The binder covers a largely helical face of the rubrerythrin diiron-binding domain-containing protein from an Altiarchaeales archaeon, along with an adjoining loop. Its first helix lies along the target's helices, and its second reaches the loop.

Target: MEDKSNIIGIIFDFAIHLEEENHFFYNECALKVRDKEAKDMFNFLANEESKHRDIVINLKNKYLMDSDEEYQIGEIESGNISTEVIDKDEIVEKYDLLDVLNRAIYVEKQSIKLYKNLLNEEFPGYVKDALRRIIEEEERHLSILENEMKSVTDVGAFVDFREVTY

Starting binder: MDDDIKRLIKLLIKIIFQDVMPRFGKRYRKFKDNEEEVRRALKKYIEKIEKKLSPKARELLKKFFEERLKEEEDEE

The predicted pose of the binder on its target:
């Protein structure tokens, strides 16, 4: 099925672009925040998104190689989401920080939704195993962010996310 | 395998709207000048995808794309 392989390849490209945008978002967050615990958290999340990007790239390459279909998708971009880079010259106020955390929570929820939708499709076991792992990691990221949102709301401060998420 | 292609096309359209709409979201963009940019970006994605699909799959793509656009208008 040539159509099936081409559609799936395009879907993988969207996932790859999503992870790239999330990586840039978290890097910009890390640059913007002055709080050490927040900076450490955003740097951690940025590195995690880069790992997920690489996983999906490998899934795409293996899947398309097995399908024996040529796929040229380099011209399809995810709509230049990278142009939404947060202005790093702005001072992060408590209210602005809550908006950044809400944006991060939204980002993780969107990633989970995407990968869960893909998990519902008929994929080889190696794809499903990777998707489940990514979903589990994204759910842990969501828990980290929700915990920090609560801490910032309740006491006005970030906490060491490593002490809570283990 | 018409059912598999239908399901995958619906999923693809769902993902396209998820990727584009958050920046130009229906509620956020309706009150601003960016609505035409969203439609233009969606058209570009559809055109590129059509090139990689059989005539039957292209018909399904157009059908489900139009259905999804109608759903976005109704969810206000």
């Amino acid at each position: 099925m040539e159509d099936k392989s081409n559609i799936i390849g395009i879907i993988f490209d969207f996932a790859i672009h999503l992870e790239e945008e999330n990586h840039f978002f978290y890097n910009e967050c890390a640059l913007k925040v002055r709080d050490k615990e927040a900076k450490d958290m955003f740097n951690f999340l940025a590195n995690e998104e880069s790992k997920h990007r690489d996983i999906v790239i490998n899934l795409k390459n293996k899947y398309l190689m097995d399908s024996d279909e040529e796929y040229q998708i380099g011209e399809i971009e995810s709509g230049n989401i990278s142009t939404e880079v947060i202005d790093k010259d702005e001072i992060v106020e408590k209210y602005d920080l809550l908006d950044v955390l809400n944006r991060a929570i939204y980002v993780e929820k969107q990633s989970i939704k995407l990968y869960k939708n893909l998990l519902n499709e008929e994929f080889p076991g190696y794809v499903k195993d990777a998707l489940r792992r990514i979903i589990e990691e994204e759910e842990r990221h969501l828990s980290i962010l929700e915990n920090e949102m609560k801490s910032v709301t309740d006491v006005g401060a970030f906490v060491d996310f490593r002490e809570v998420t283990y | 395998m018409d059912d598999d292609i239908k399901r995958l096309i619906k999923l693809l359209i769902k993902i396209i709207f998820q990727d584009v709409m958050p920046r130009f979201g229906k509620r956020y963009r309706k009150f601003k000048d960016n609505e035409e940019e969203v439609r233009r970006a969606l058209k570009k994605y559809i055109e590129k995808i059509e090139k990689k699909l059989s005539p039957k799959a292209r018909e399904l793509l157009k059908k489900f794309f139009e259905e999804r656009l109608k759903e976005e208008e109704d969810e206000e």

All structures and outcomes here are computed predictions, unverified by experiment. Each variant is compared with the parent sequence, the best design up to that point.

Against the parent sequence, Q18F ties on predicted affinity and is not kept. Glutamine and phenylalanine both rest against target K113 from the first helix, so the ring seems to add little at this polar spot.

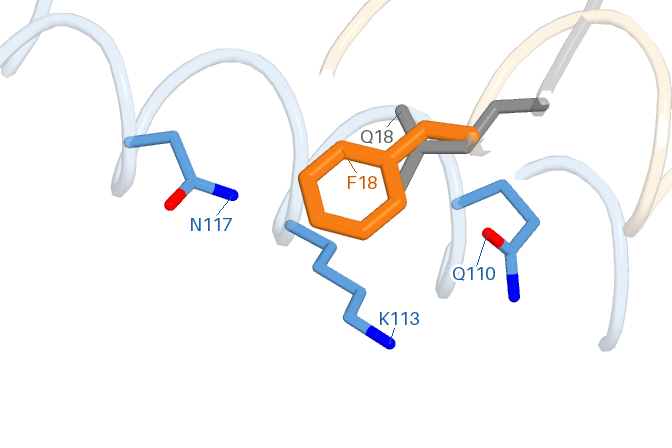
Q18F near target Q110, K113 and N117, with the old side chain gray, the new one orange and target residues blue. In every panel, a dashed line is a polar contact in that particular model; the text goes by what most predictions agree on, which may be fewer bonds.

The P22V substitution boosts predicted affinity and enters the parent sequence. Valine touches target Y106 as proline did, but restores a backbone NH, which may let the first helix settle better. Binder Q18 gains hydrogen bonds to the side chain and backbone of target Q110.

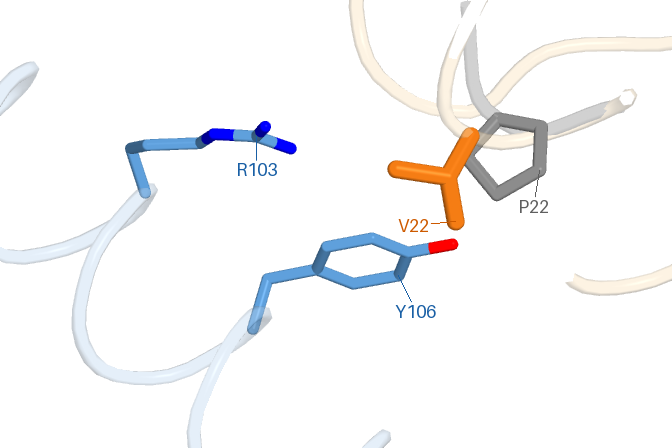
P22V with target R103 and Y106.

I5E may render the binder less potent at binding, according to the model, and is dropped. Early in the first helix, isoleucine packs against target D3, K4 and I7. Glutamate gives this up and puts a negative charge beside D3, which probably repels it.

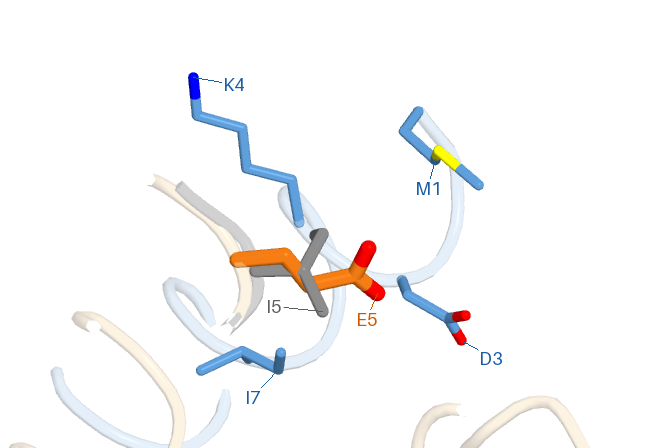
I5E with target D3, K4 and I7.

Swap in Q18N/K52R and the binder is expected to end up weaker. The shorter asparagine loses the hydrogen bonds to target Q110. In the second helix, arginine keeps the backbone hydrogen bond to target N6 and adds contact with I10. The lost reach at 18 is a plausible cause, though it is not isolated.

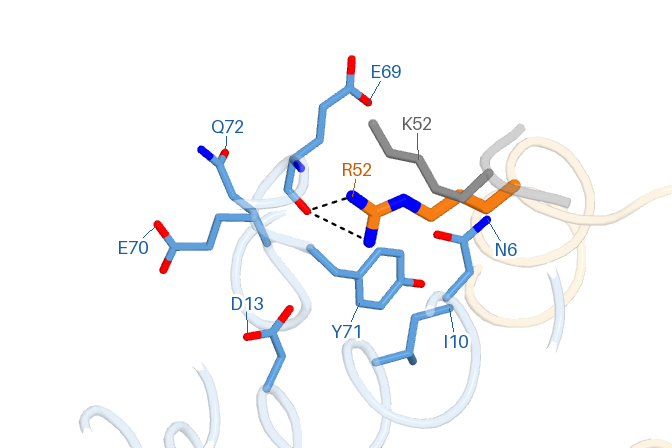
K52R with target N6, I10 and Y71.

Predicted affinity after K14H/L53H is greatly reduced. In the parent sequence, K14 only grazes target N117, while L53, in the loop after the second helix, lies against target I7. The variant cannot be placed reliably on the target, so its contacts offer no explanation.

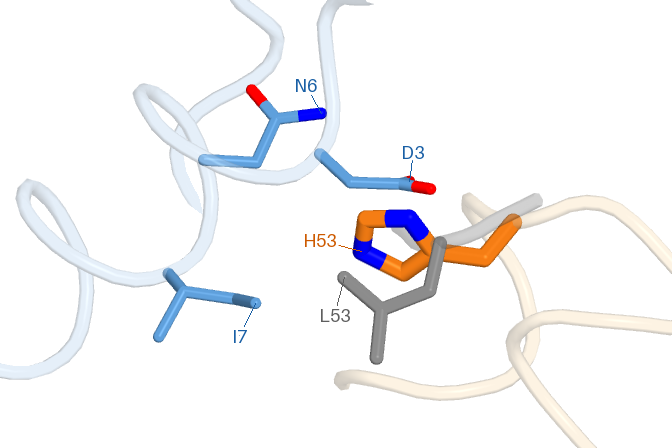
L53H, laid onto the parent's pose, with target D3, N6 and I7.

Our model estimates that R23Q/L53I leaves binding about the same, and the parent sequence stands. Glutamine, late in the first helix, gives up arginine's hydrogen bond to target H17 and its packing on I81. Isoleucine only brushes target I7. The binder shifts and its I49 gains contact with target F14, perhaps compensating.

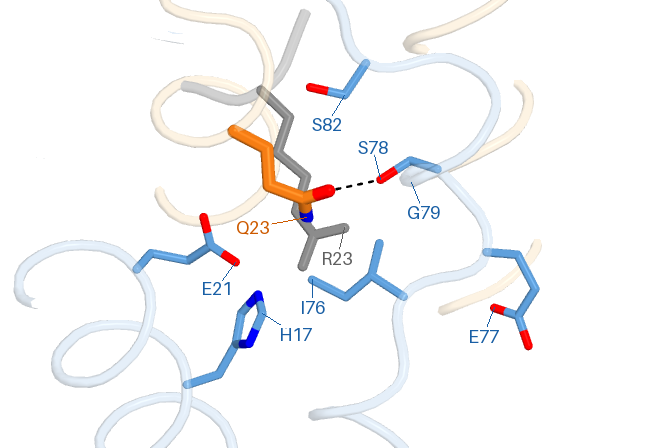
R23Q with target H17, E21 and I76.

Against the parent sequence, L53T/S54H loses heavily on predicted affinity. The smaller, polar threonine leaves target I7. Histidine still hydrogen-bonds to target D3, but its backbone bond moves from D3 to N6. Binder L12 also loses target I7 and F14, suggesting that disturbing this loop unsettles the first helix.

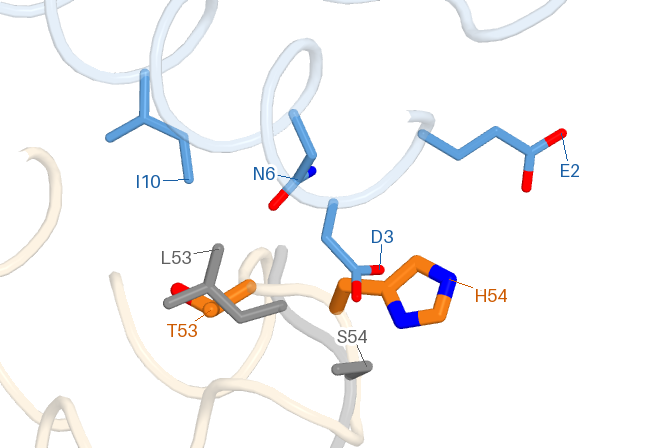
L53T/S54H with target D3, N6 and I10, the old binder laid onto the new pose.

The L11S/I16L pair compromises predicted affinity. Binder L11 packs against target I11, N117 and E121, whereas serine offers only a hydrogen bond to E121. Position 16 stays on target F14, but the binder shifts and its Q18 loses the bonds to target Q110. Uncovering nonpolar surface at 11 is the likelier cost.

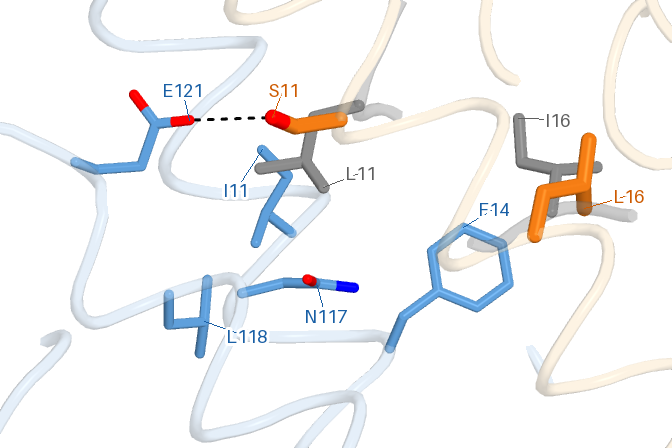
L11S/I16L with target I11, F14, N117 and E121.

L12I/R23W may render the binder less potent in the model. Isoleucine keeps target I7, I10 and I11 but misses F14. The bulky tryptophan leaves target H17 and I81 for I86, K88 and I91. The binder moves and again loses its bonds to target Q110, and neither substitution can be singled out.

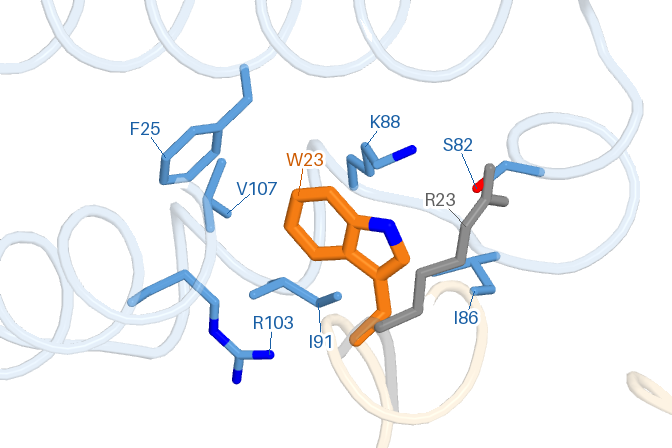
R23W with target I86, K88 and I91, the old binder laid onto the new pose.

Swap in L12F/K26R and the binder is predicted to bind much like the parent sequence, which is retained. Phenylalanine holds target I10 and I11 but loses I7 and F14. Where lysine had no stable contact, arginine forms a salt bridge with target E84 and packs on Y106 and the like-charged R103. These gains and losses may cancel.

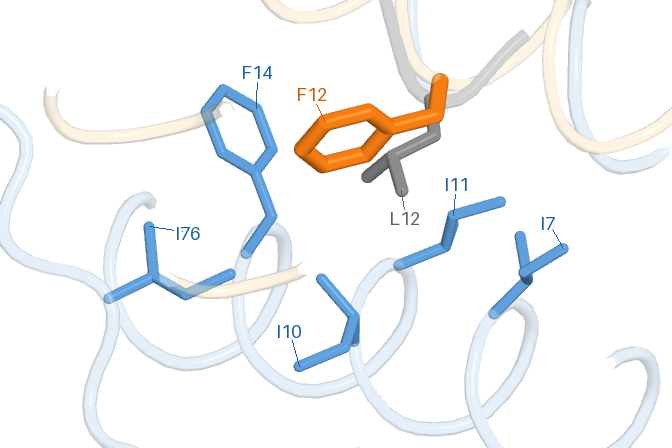
L12F with target I7, I10, I11 and F14.

Predicted affinity after I49Y/L53R is sharply reduced. Tyrosine, in the second helix, keeps isoleucine's contact with target I10. Arginine abandons target I7 for a salt bridge with E2 and a hydrogen bond to N6, and binder S54 loses its backbone bond to target D3. The new polar contacts apparently cannot replace the original fit.

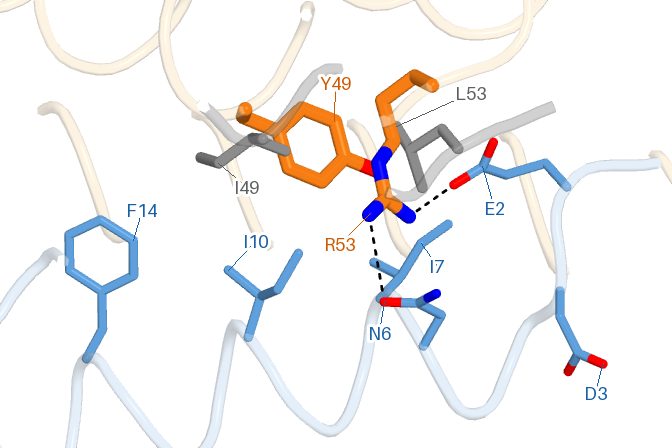
I49Y/L53R with target E2, N6, I7 and I10.

Our model estimates that F24V/A57I diminishes binding. Neither residue at 24 has a lasting target contact, and both at 57, in the third helix, touch target D3. Binder L53 loses target I7, so the larger isoleucine may crowd this corner, though valine could also alter the binder's own packing.

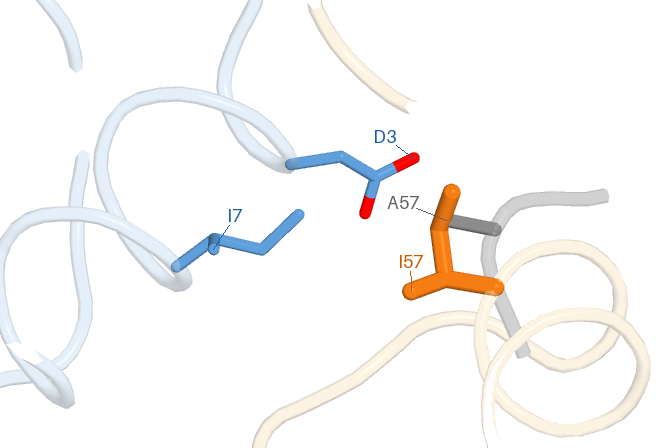
A57I with target D3 and I7.

Against the parent sequence, I5T/R23Q wins on predicted affinity and is carried forward. Threonine barely reaches target K4 and I7, and glutamine trades target H17 and I81 for I76. Binder I49 gains target F14, and binder K52 gains target Y71. Credit cannot be divided, but tolerance of threonine suggests that I5E suffered more from charge than from lost packing.

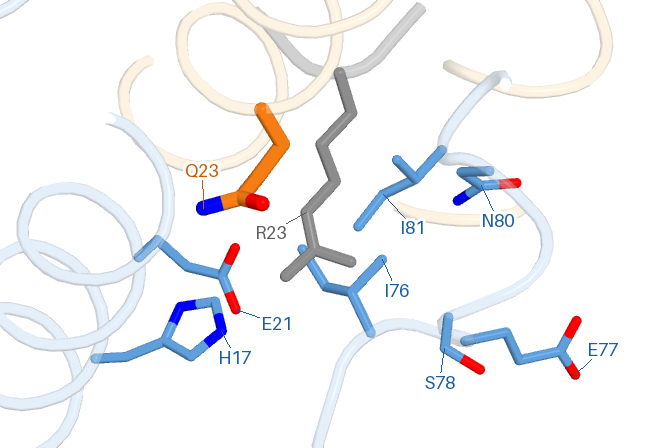
R23Q with target H17, I76 and I81.

The D19E/R27Y pair severely compromises predicted affinity. The longer glutamate stays on target F14 but loses aspartate's hydrogen bond to H17. Tyrosine packs on target I81, where arginine only skimmed V85 and R103. The binder shifts, taking its Y45 off target F14 and I76 and its I49 off target I10, which may explain the cost.

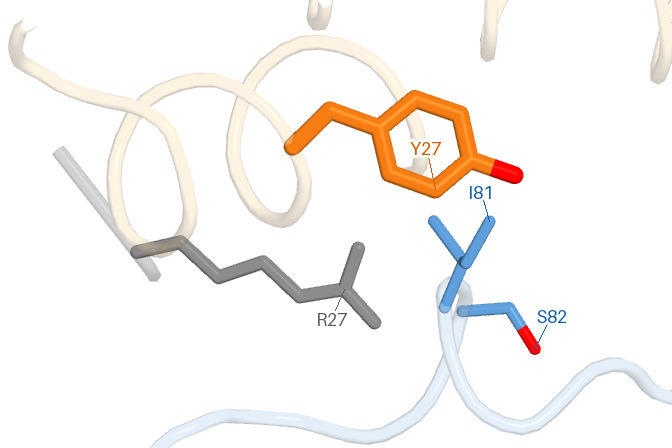
R27Y with target I81 and S82, the old binder laid onto the new pose.

Y28G/F31P may render the binder more potent, the model predicts, and joins the parent sequence. Both positions lie in the loop after the first helix. Before and after, 28 scarcely meets target R103 and 31 has no steady contact. Glycine and proline may favor a turn that seats the helix better: binder I15 regains target L114, Q23 reaches target I81, and the M21 backbone hydrogen-bonds to target Y106.

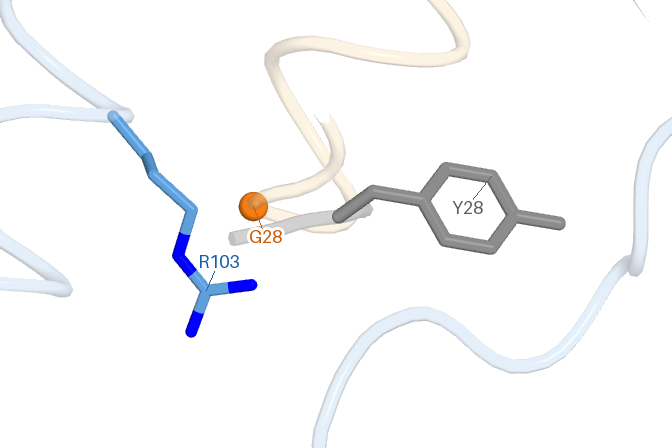
Y28G with target R103, the old binder laid onto the new pose.

Swap in R7K/V20I and the binder is expected to end up weaker. Lysine keeps the charge but loses arginine's salt bridge with target E121, perhaps for lack of reach. Position 20 hardly contacts the target either way, yet binder D19 loses its bond to target H17, and binder Q23 and F24 leave target I81.

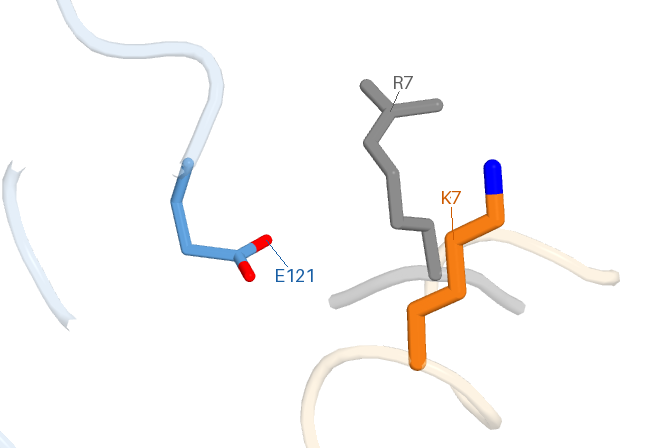
R7K with target E121.

The best design overall carries I5T/P22V/R23Q/Y28G/F31P. Its modelled interface is confident, and it is predicted to bind far better than the starting binder.

Final binder: MDDDTKRLIKLLIKIIFQDVMVQFGKRGRKPKDNEEEVRRALKKYIEKIEKKLSPKARELLKKFFEERLKEEEDEE

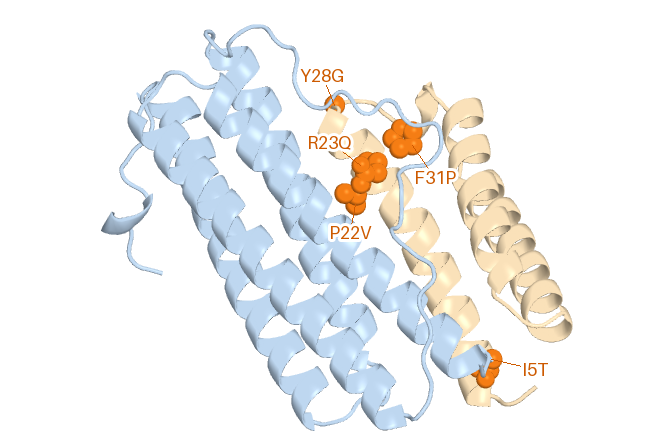
The final complex, with the target pale blue, the binder pale orange and side chains that differ from the start as orange spheres.

The predictions favor a nonpolar stripe of binder L8, L11, L12, I15 and I16 over target I7, I8, I10, I11, F14 and L114, supported by Y45 and I49 from the second helix. Around it they favor polar side chains of suitable length: R7 for target E121, Q18 for target Q110, D19 for target H17 and S54 for target D3. In the final model, binder K26 also lies against target N22 and F25, and binder R27 hydrogen-bonds to the backbone of target S82 and E84. Valine is preferred to proline at 22, and the glycine and proline pair suits the following loop.

The predictions argue against a negative charge at 5. More tentatively, since these substitutions came in pairs, they disfavor polar or charged residues at 53, a small polar residue at 11, and added bulk at 23 or 57.